Minibinder edits against a bacterial SnoaL-like domain-containing protein

A phenylalanine projecting from a helix marked the binding site on the target, a bacterial SnoaL-like domain-containing protein. Nearby loops and strands made up most of the remaining surface, which faced two helices of a 91-residue minibinder. All structures and binding outcomes here were computed, and none was checked by experiment.

Target sequence: MSAAETRRAMERWYDDMWSKKAFELVPEIAGPVYTRHEPNGTRAITAEEYRDQLLQFGPNLDVQELTYRLVVEDDMVTAIGRWKLNGAVQHWVQAFRVQNGKLVETWLSGIASDCEW

Starting binder, the first lead: SEEEEEQELLEEIFALLREIVKLAEEIKERIANSGDDDDEEDAEDEKRVSRLQYSMNKLLGYMMFNPDADLRRVLREFKAIKKELEKIKYK

Modelled complex:
């Protein structure tokens, strides 16, 4: 799979899914299993389960000013991102594994919230 | 039922979330409209509001991504965040 295809999957994830809160797109972009490694632990979740979790919270999420930079190598992509969520600026570094054009695994880490890029 | 109680907790948490967002926006707008860029109290208030908003979002992330999240804890902490914002707004 090409780096261009990997980059396009990430652009759909941020530009279409998150920025527009188009959570119905999650099973098109990720899965069928989307393993999440978060500070609280690791869980294997289906893309449909993740979509449903995001839909439950969606009416209470105000996503603004989402910007990101991507570093892509083979089947891995690292995003360095920033958004204003519910009025608060947050920064993150998040890596993803992409297989067959879909996000199948992610590692989420935080960066200090009171810094600028 | 346990499902009904969980749904009621979620609805209460979401209502608090919306109140917290509104309070924080009102405080930041008041500070922005003051016209005094040198006010050290306003600068500290803005930092405090931003940290409370960040805490709100961290709790939201905890709840969104942890199916076993302690919703009563989230509710208690949202109430505390709201109370701190009210202290800033009404001082």
């Amino acid at each position: 799979m090409s780096a261009a295809e990997t980059r396009r999957a990430m652009e759909r994830w941020y530009d279409d899914m998150w920025s527009k809160k188009a959570f119905e797109l999650v099973p098109e972009i990720a899965g069928p299993v989307y393993t999440r490694h978060e500070p609280n632990g690791t869980r294997a979740i289906t893309a449909e389960e993740y979509r449903d979790q995001l839909l439950q919270f969606g009416p209470n999420l105000d996503v603004q000013e989402l910007t990101y930079r991507l570093v892509v190598e083979d089947d891995m992509v690292t995003a360095i991102g920033r958004w204003k969520l519910n009025g608060a600026v947050q920064h993150w570094v998040q890596a993803f594994r992409v297989q067959n054009g879909k996000l199948v695994e992610t590692w989420l880490s935080g960066i200090a919230s009171d810094c600028e890029w | 039922s346990e499902e009904e109680e969980e749904q009621e907790l979620l609805e209460e948490i979401f209502a608090l979330l919306r109140e917290i967002v509104k309070l924080a926006e009102e405080i930041k707008e008041r500070i922005a409209n003051s016209g005094d860029d040198d006010d050290e109290e306003d600068a500290e208030d803005e930092k405090r509001v931003s940290r409370l908003q960040y805490s709100m979002n961290k709790l939201l992330g905890y709840m969104m991504f942890n199916p076993d999240a302690d919703l009563r804890r989230v509710l208690r902490e949202f109430k505390a965040i709201k109370k701190e914002l009210e202290k800033i707004k009404y001082k």

The first mutant carried L17K in helix 1, where the leucine rested against target N60. Introduced into the binder, L17K lowered the predicted affinity. The lysine hydrogen-bonded to target N86 and the N60 backbone, but binder L60 lost target L61. The new bonds probably did not repay the cost of partly burying a charge.

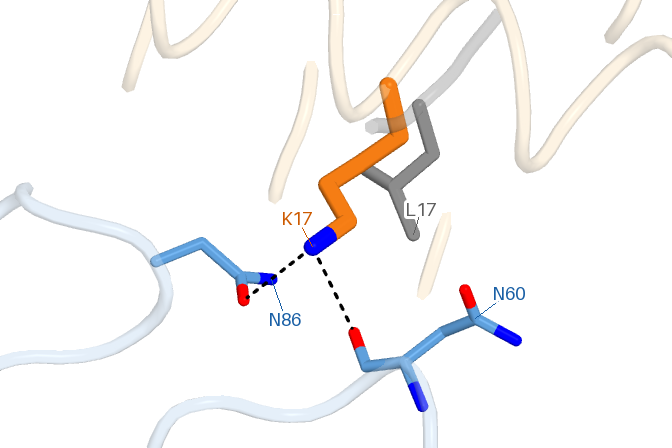
L17K, with the old side chain in gray, the new one in orange, and target N60 and N86 in blue. These views use one predicted model apiece and draw its polar contacts as dashes; the discussion ignores those that don't recur across predictions.

L10F+L60D changed a helix 1 leucine that grazed target Q56 and a helix 2 leucine seated on target F57 and L61. The pair yielded a far looser binder in the prediction. No reliable pose emerged. A carboxylate on that hydrophobic patch was a plausible cause, though neither edit was tested alone.

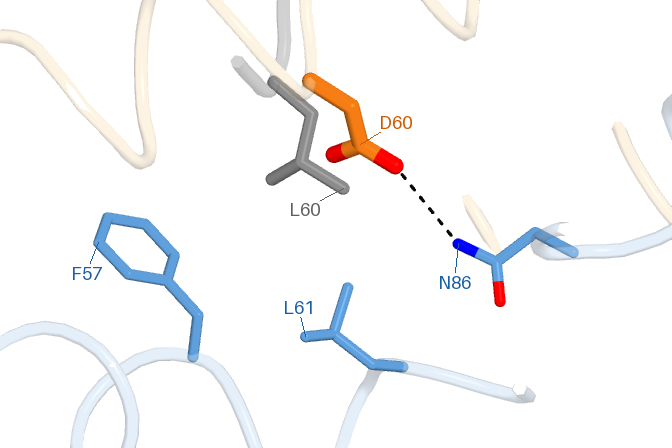
L60D with target F57, L61 and N86.

F65M replaced a helix 2 ring that lay against target E38, Y50 and L54, while its backbone bonded to target R43. The edit appeared to improve predicted binding, and this mutant became the current lead. Methionine kept the backbone bond and touched target R36, E38 and Y50, although binder K28 lost its bond to target G87. A flexible chain may have fitted this partly polar surface better.

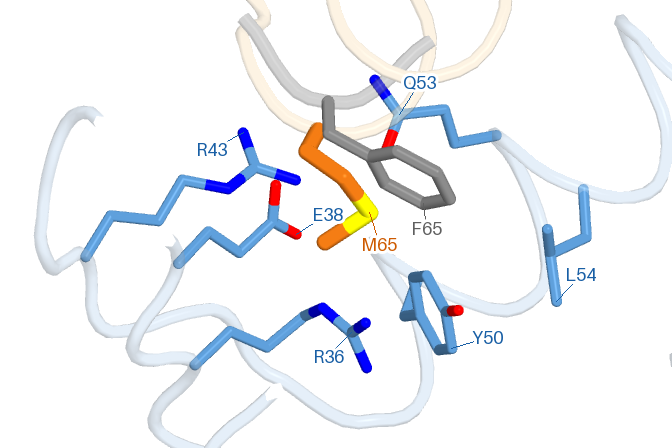
F65M with target R36, E38, R43, Y50, Q53 and L54.

N57L removed a helix 2 asparagine that hydrogen-bonded to the backbone of target L85 and touched L85 and Q90. The change hurt predicted binding. Leucine still met both residues and reached target A88, but could not form the hydrogen bond, which likely explained the loss.

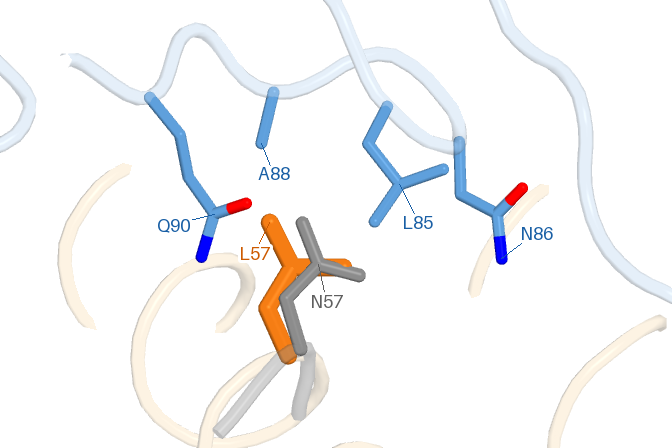
N57L with target L85, N86, A88 and Q90.

Q53N shortened a binder helix 2 glutamine that leaned on target A88. The computed affinity was severely compromised. The pose shifted, leaving the asparagine just within reach of target D114, and binder R18 and N57 lost their bonds to target N60 and L85, respectively. The shorter chain perhaps could not hold the loop-side edge of the site.

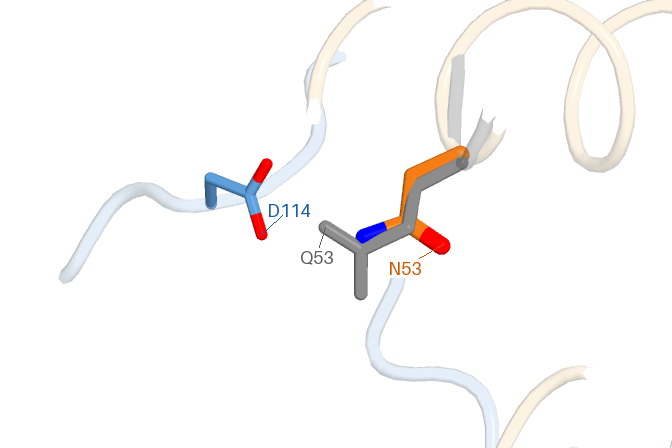
Q53N near target D114, with the old binder laid onto the new pose.

N57R+M63L altered the asparagine bonded to target L85 and a helix 2 methionine lying on target F57. Applied to the current lead, the pair yielded a looser modelled binder. L63 retained that contact, but R57 only skimmed the target in a shifted pose. As with N57L, the missing backbone bond was a likely contributor, though M63L could not be excluded.

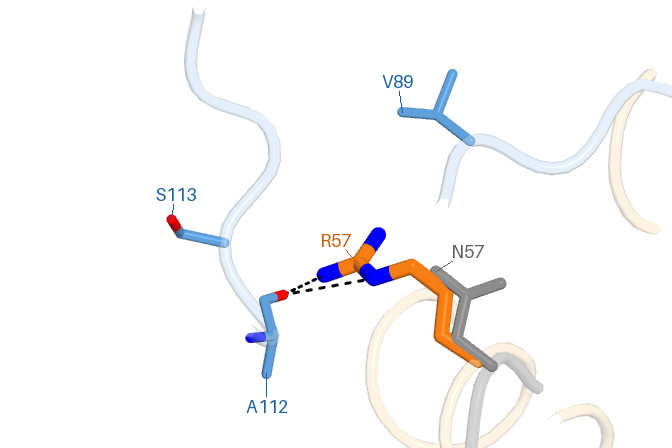
N57R with target V89, A112 and S113, the old binder laid onto the new pose.

F14Y+M63R edited two binder residues that touched target F57, with F14 of helix 1 also meeting target N60. The pair appeared to impair predicted binding greatly. Both new residues kept those partners, but binder L60 lost target L61 and binder P67 lost target R43. Polar groups may have been poorly tolerated around the target's ring.

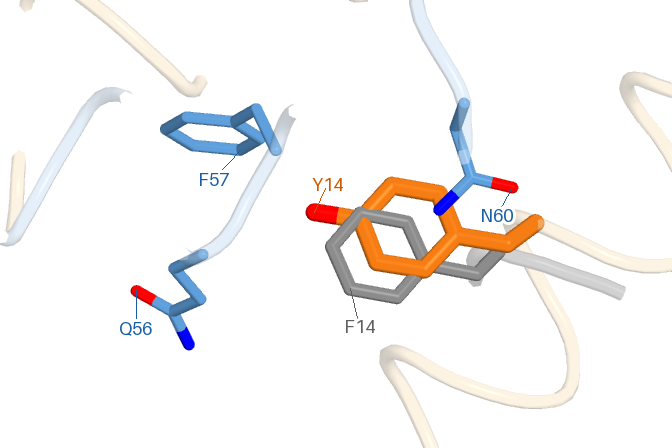
F14Y with target Q56, F57 and N60.

Y54V trimmed a helix 2 tyrosine that only brushed target Q90 and S113 in the current lead. The change helped predicted binding and was carried forward alongside F65M. Valine scarcely reached target A88, and binder M65 gained target P39 while other contacts lapsed. The contacts did not explain the gain.

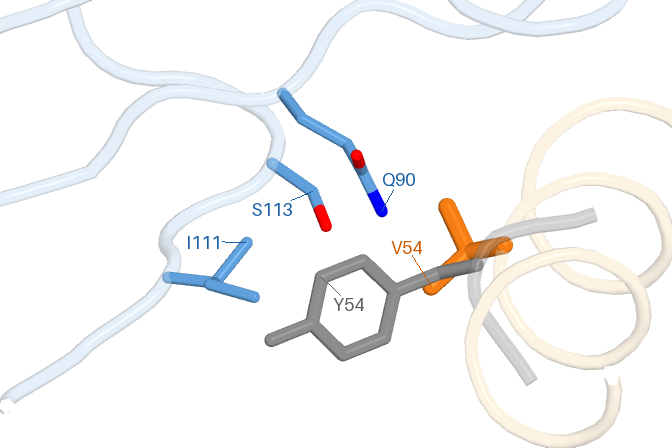
Y54V with target Q90, I111 and S113.

S50Q+Q53L changed neighbors on helix 2, a serine with no stable target contact and a glutamine that by now only skirted target N86, G87 and A88. Together they improved the predicted affinity, making this mutant the current lead. Q50 touched target A88 and bonded to the V89 backbone, while L53 settled on target G87 and A88. Binder K28 and N57 also gained bonds to target G87 and Q90, respectively. Longer polar reach and nonpolar cover probably suited these small residues and their accessible backbone, but the credit could not be divided.

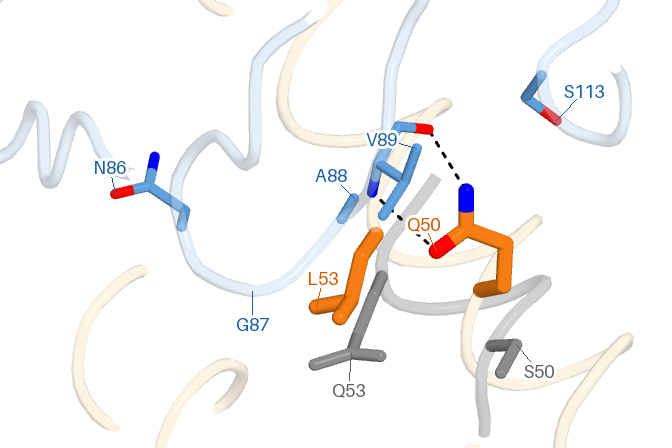
S50Q+Q53L with target N86, G87, A88, V89 and S113.

L10K+M65D replaced the leucine grazing target Q56 and the methionine resting on target E38. The pair yielded a binder predicted to be about equivalent to the current lead, and was not kept. K10 remained marginal, and D65 formed a salt bridge with target R43 while sitting near the like charge of target E38. Attraction and repulsion may have cancelled.

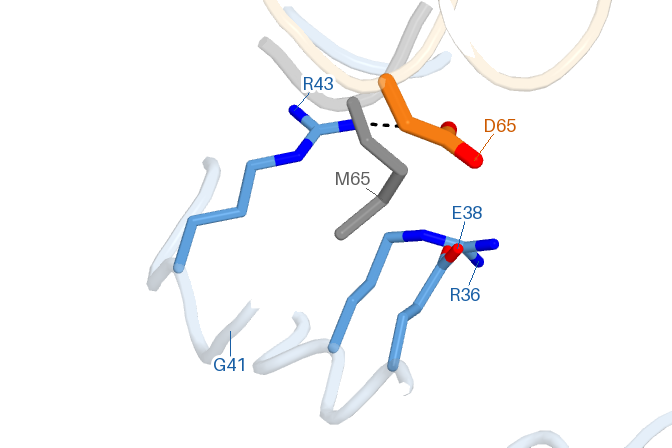
M65D with target R36, E38, G41 and R43.

M64W enlarged a helix 2 residue that lay on target F57 and bonded through its backbone to target Q53. The edit appeared to impair modelled binding. Tryptophan reached target W18, Y50, Q53, L54 and L61 and added a hydrogen bond to Q53, but no longer covered F57. Its bulk may have fitted poorly despite the wider contact.

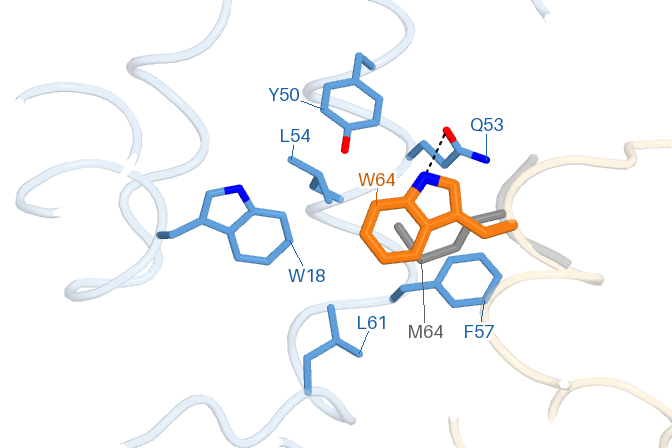
M64W with target W18, Y50, Q53, L54, F57 and L61.

M65D was next made alone, again removing the methionine on target E38. The change hurt predicted binding badly. The pose moved and the aspartate had no lasting contact, possibly because E38 repelled it. L10K had apparently offset this penalty earlier, though its faint contact did not show how.

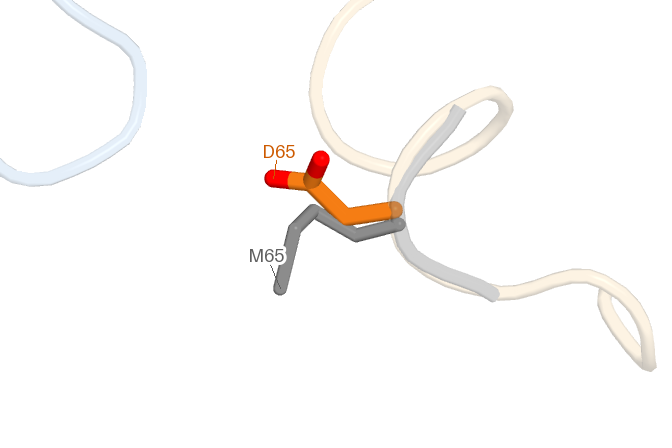
M65D, with the old binder laid onto the new pose.

F14M exchanged the helix 1 ring that met target F57 and N60 for a flexible chain. The expected affinity fell sharply. Methionine kept both partners and added a backbone hydrogen bond to N60, so the contacts alone did not explain the drop. The site may have preferred a rigid, nonpolar ring.

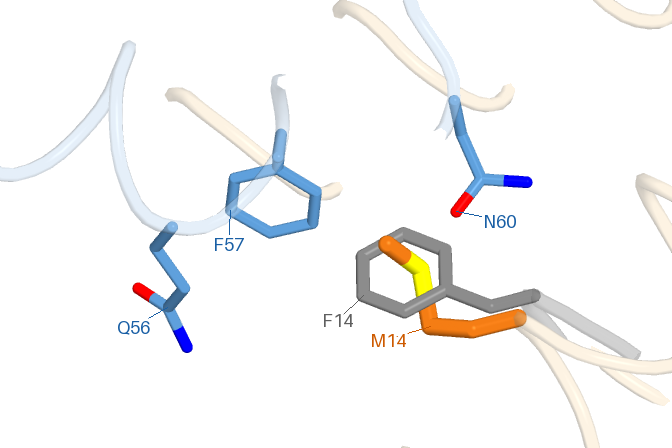
F14M with target Q56, F57 and N60.

Q50I+R51K replaced the glutamine engaging target A88 and V89 and an adjacent arginine with no steady partner. The pair yielded a looser binder in the model. I50 merely brushed target G87, K51 stayed free, and binder L53 and N57 lost target A88 and Q90, respectively. Isoleucine's inability to bond to the V89 backbone was a likely cause, though it was not isolated.

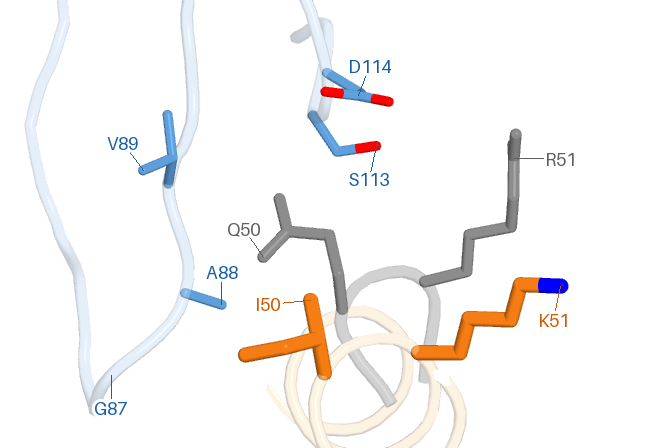
Q50I+R51K with target G87, A88, V89, S113 and D114.

M56T+M64S shortened two helix 2 methionines, the first against target N86 and the second against target F57 and Q53. The edits appeared to weaken predicted binding. T56 lost steady contact, and S64 still touched F57 but lacked the backbone bond to target Q53. Small polar residues probably buried less surface and supported the helix less well.

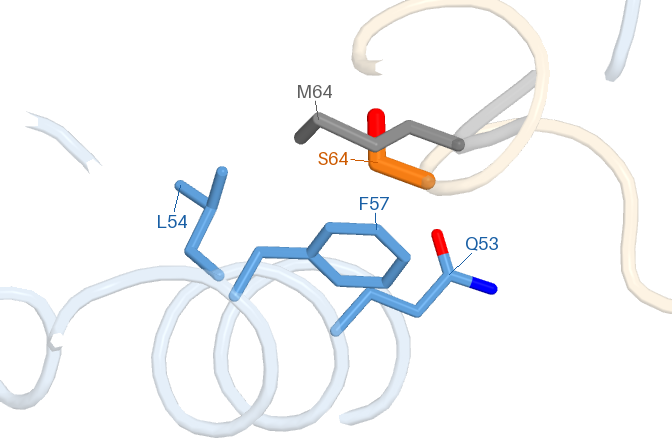
M64S with target Q53, L54 and F57.

L17Q+G61K changed the leucine on target N60 and a helix 2 glycine lightly touching target N40. The change greatly hurt computed binding. Q17 bonded to the N60 backbone, K61 grazed target E38 and L108, and binder L60 came off target F57. As with L17K, a polar residue here coincided with disturbed packing at L60, although crowding by K61 could also have contributed.

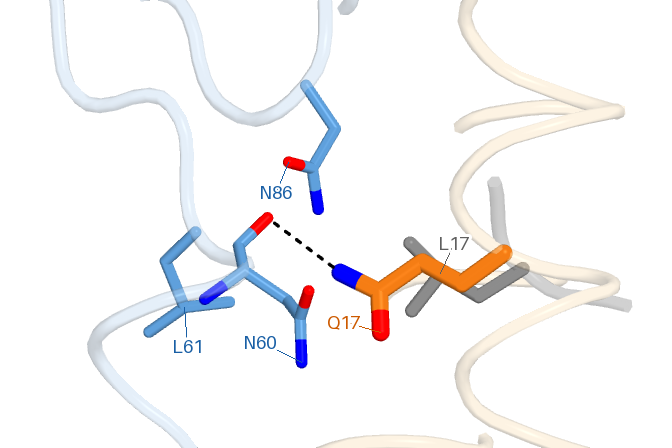
L17Q with target N60, L61 and N86.

Q50L+L53P edited the binder residues covering target G87, A88 and V89. Introduced together, they gave a much lower predicted affinity. L50 had no stable partner and P53 hardly reached target N86 and A88. Proline probably distorted helix 2, compounding the loss of the glutamine's hydrogen bond.

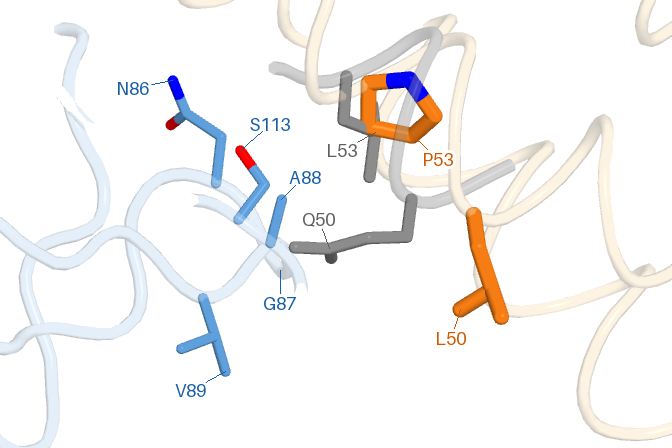
Q50L+L53P with target N86, G87, A88, V89 and S113.

R18V+Q50L replaced the helix 1 arginine bonded to target N60 and the glutamine bonded to target V89. The pair yielded a far looser predicted binder. It could not be placed on the target with confidence, so the new contacts were unknown. Losing a polar anchor on each helix may have been responsible.

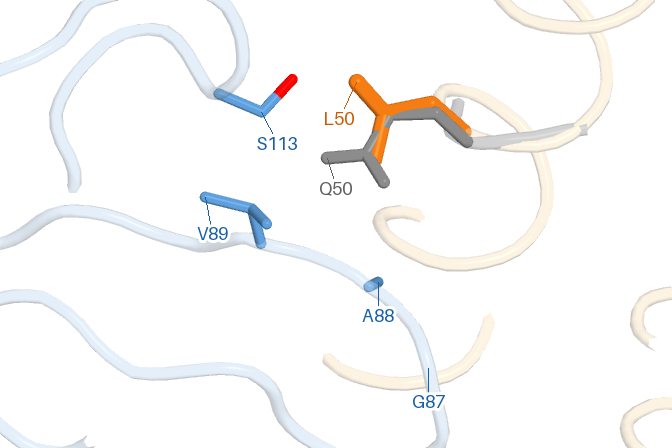
Q50L with target G87, A88, V89 and S113, the mutant laid onto the earlier design's pose.

The best design overall was S50Q+Q53L+Y54V+F65M. It had a confidently modelled interface and was predicted to bind far better than the start.

Final binder: SEEEEEQELLEEIFALLREIVKLAEEIKERIANSGDDDDEEDAEDEKRVQRLLVSMNKLLGYMMMNPDADLRRVLREFKAIKKELEKIKYK

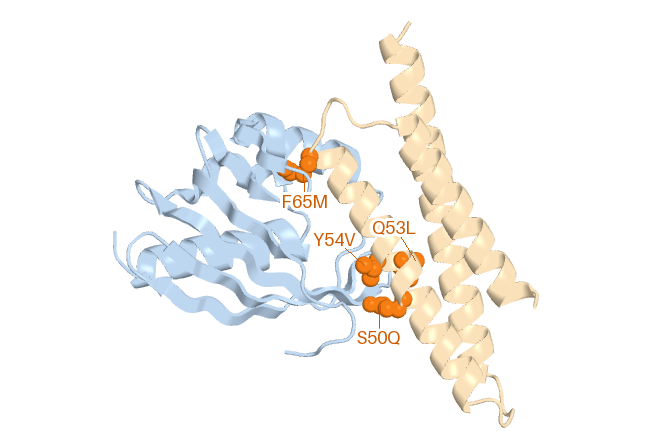
The final complex, with the target in pale blue, the binder in pale orange and the side chains that differ from the start as orange spheres.

The predictions favored nonpolar cover for target F57, N60 and L61, supplied by binder F14, L17, L60, M63 and M64, with R18 hydrogen-bonding to N60 alongside. Phenylalanine outperformed methionine at position 14, and methionine outperformed tryptophan at 64. Every mutant that put a polar or charged residue into this nonpolar group fared worse, though most carried a second edit.

Along target L85 to Q90, the predictions favored amides able to reach the backbone, binder Q50 and N57, flanked by nonpolar L53 and M56 and with valine rather than tyrosine at 54. Beside target E38, they favored methionine at binder position 65. They argued against aspartate alone at 65, asparagine or proline at 53, and giving up either amide, and they showed that extra contacts did not by themselves make a better design.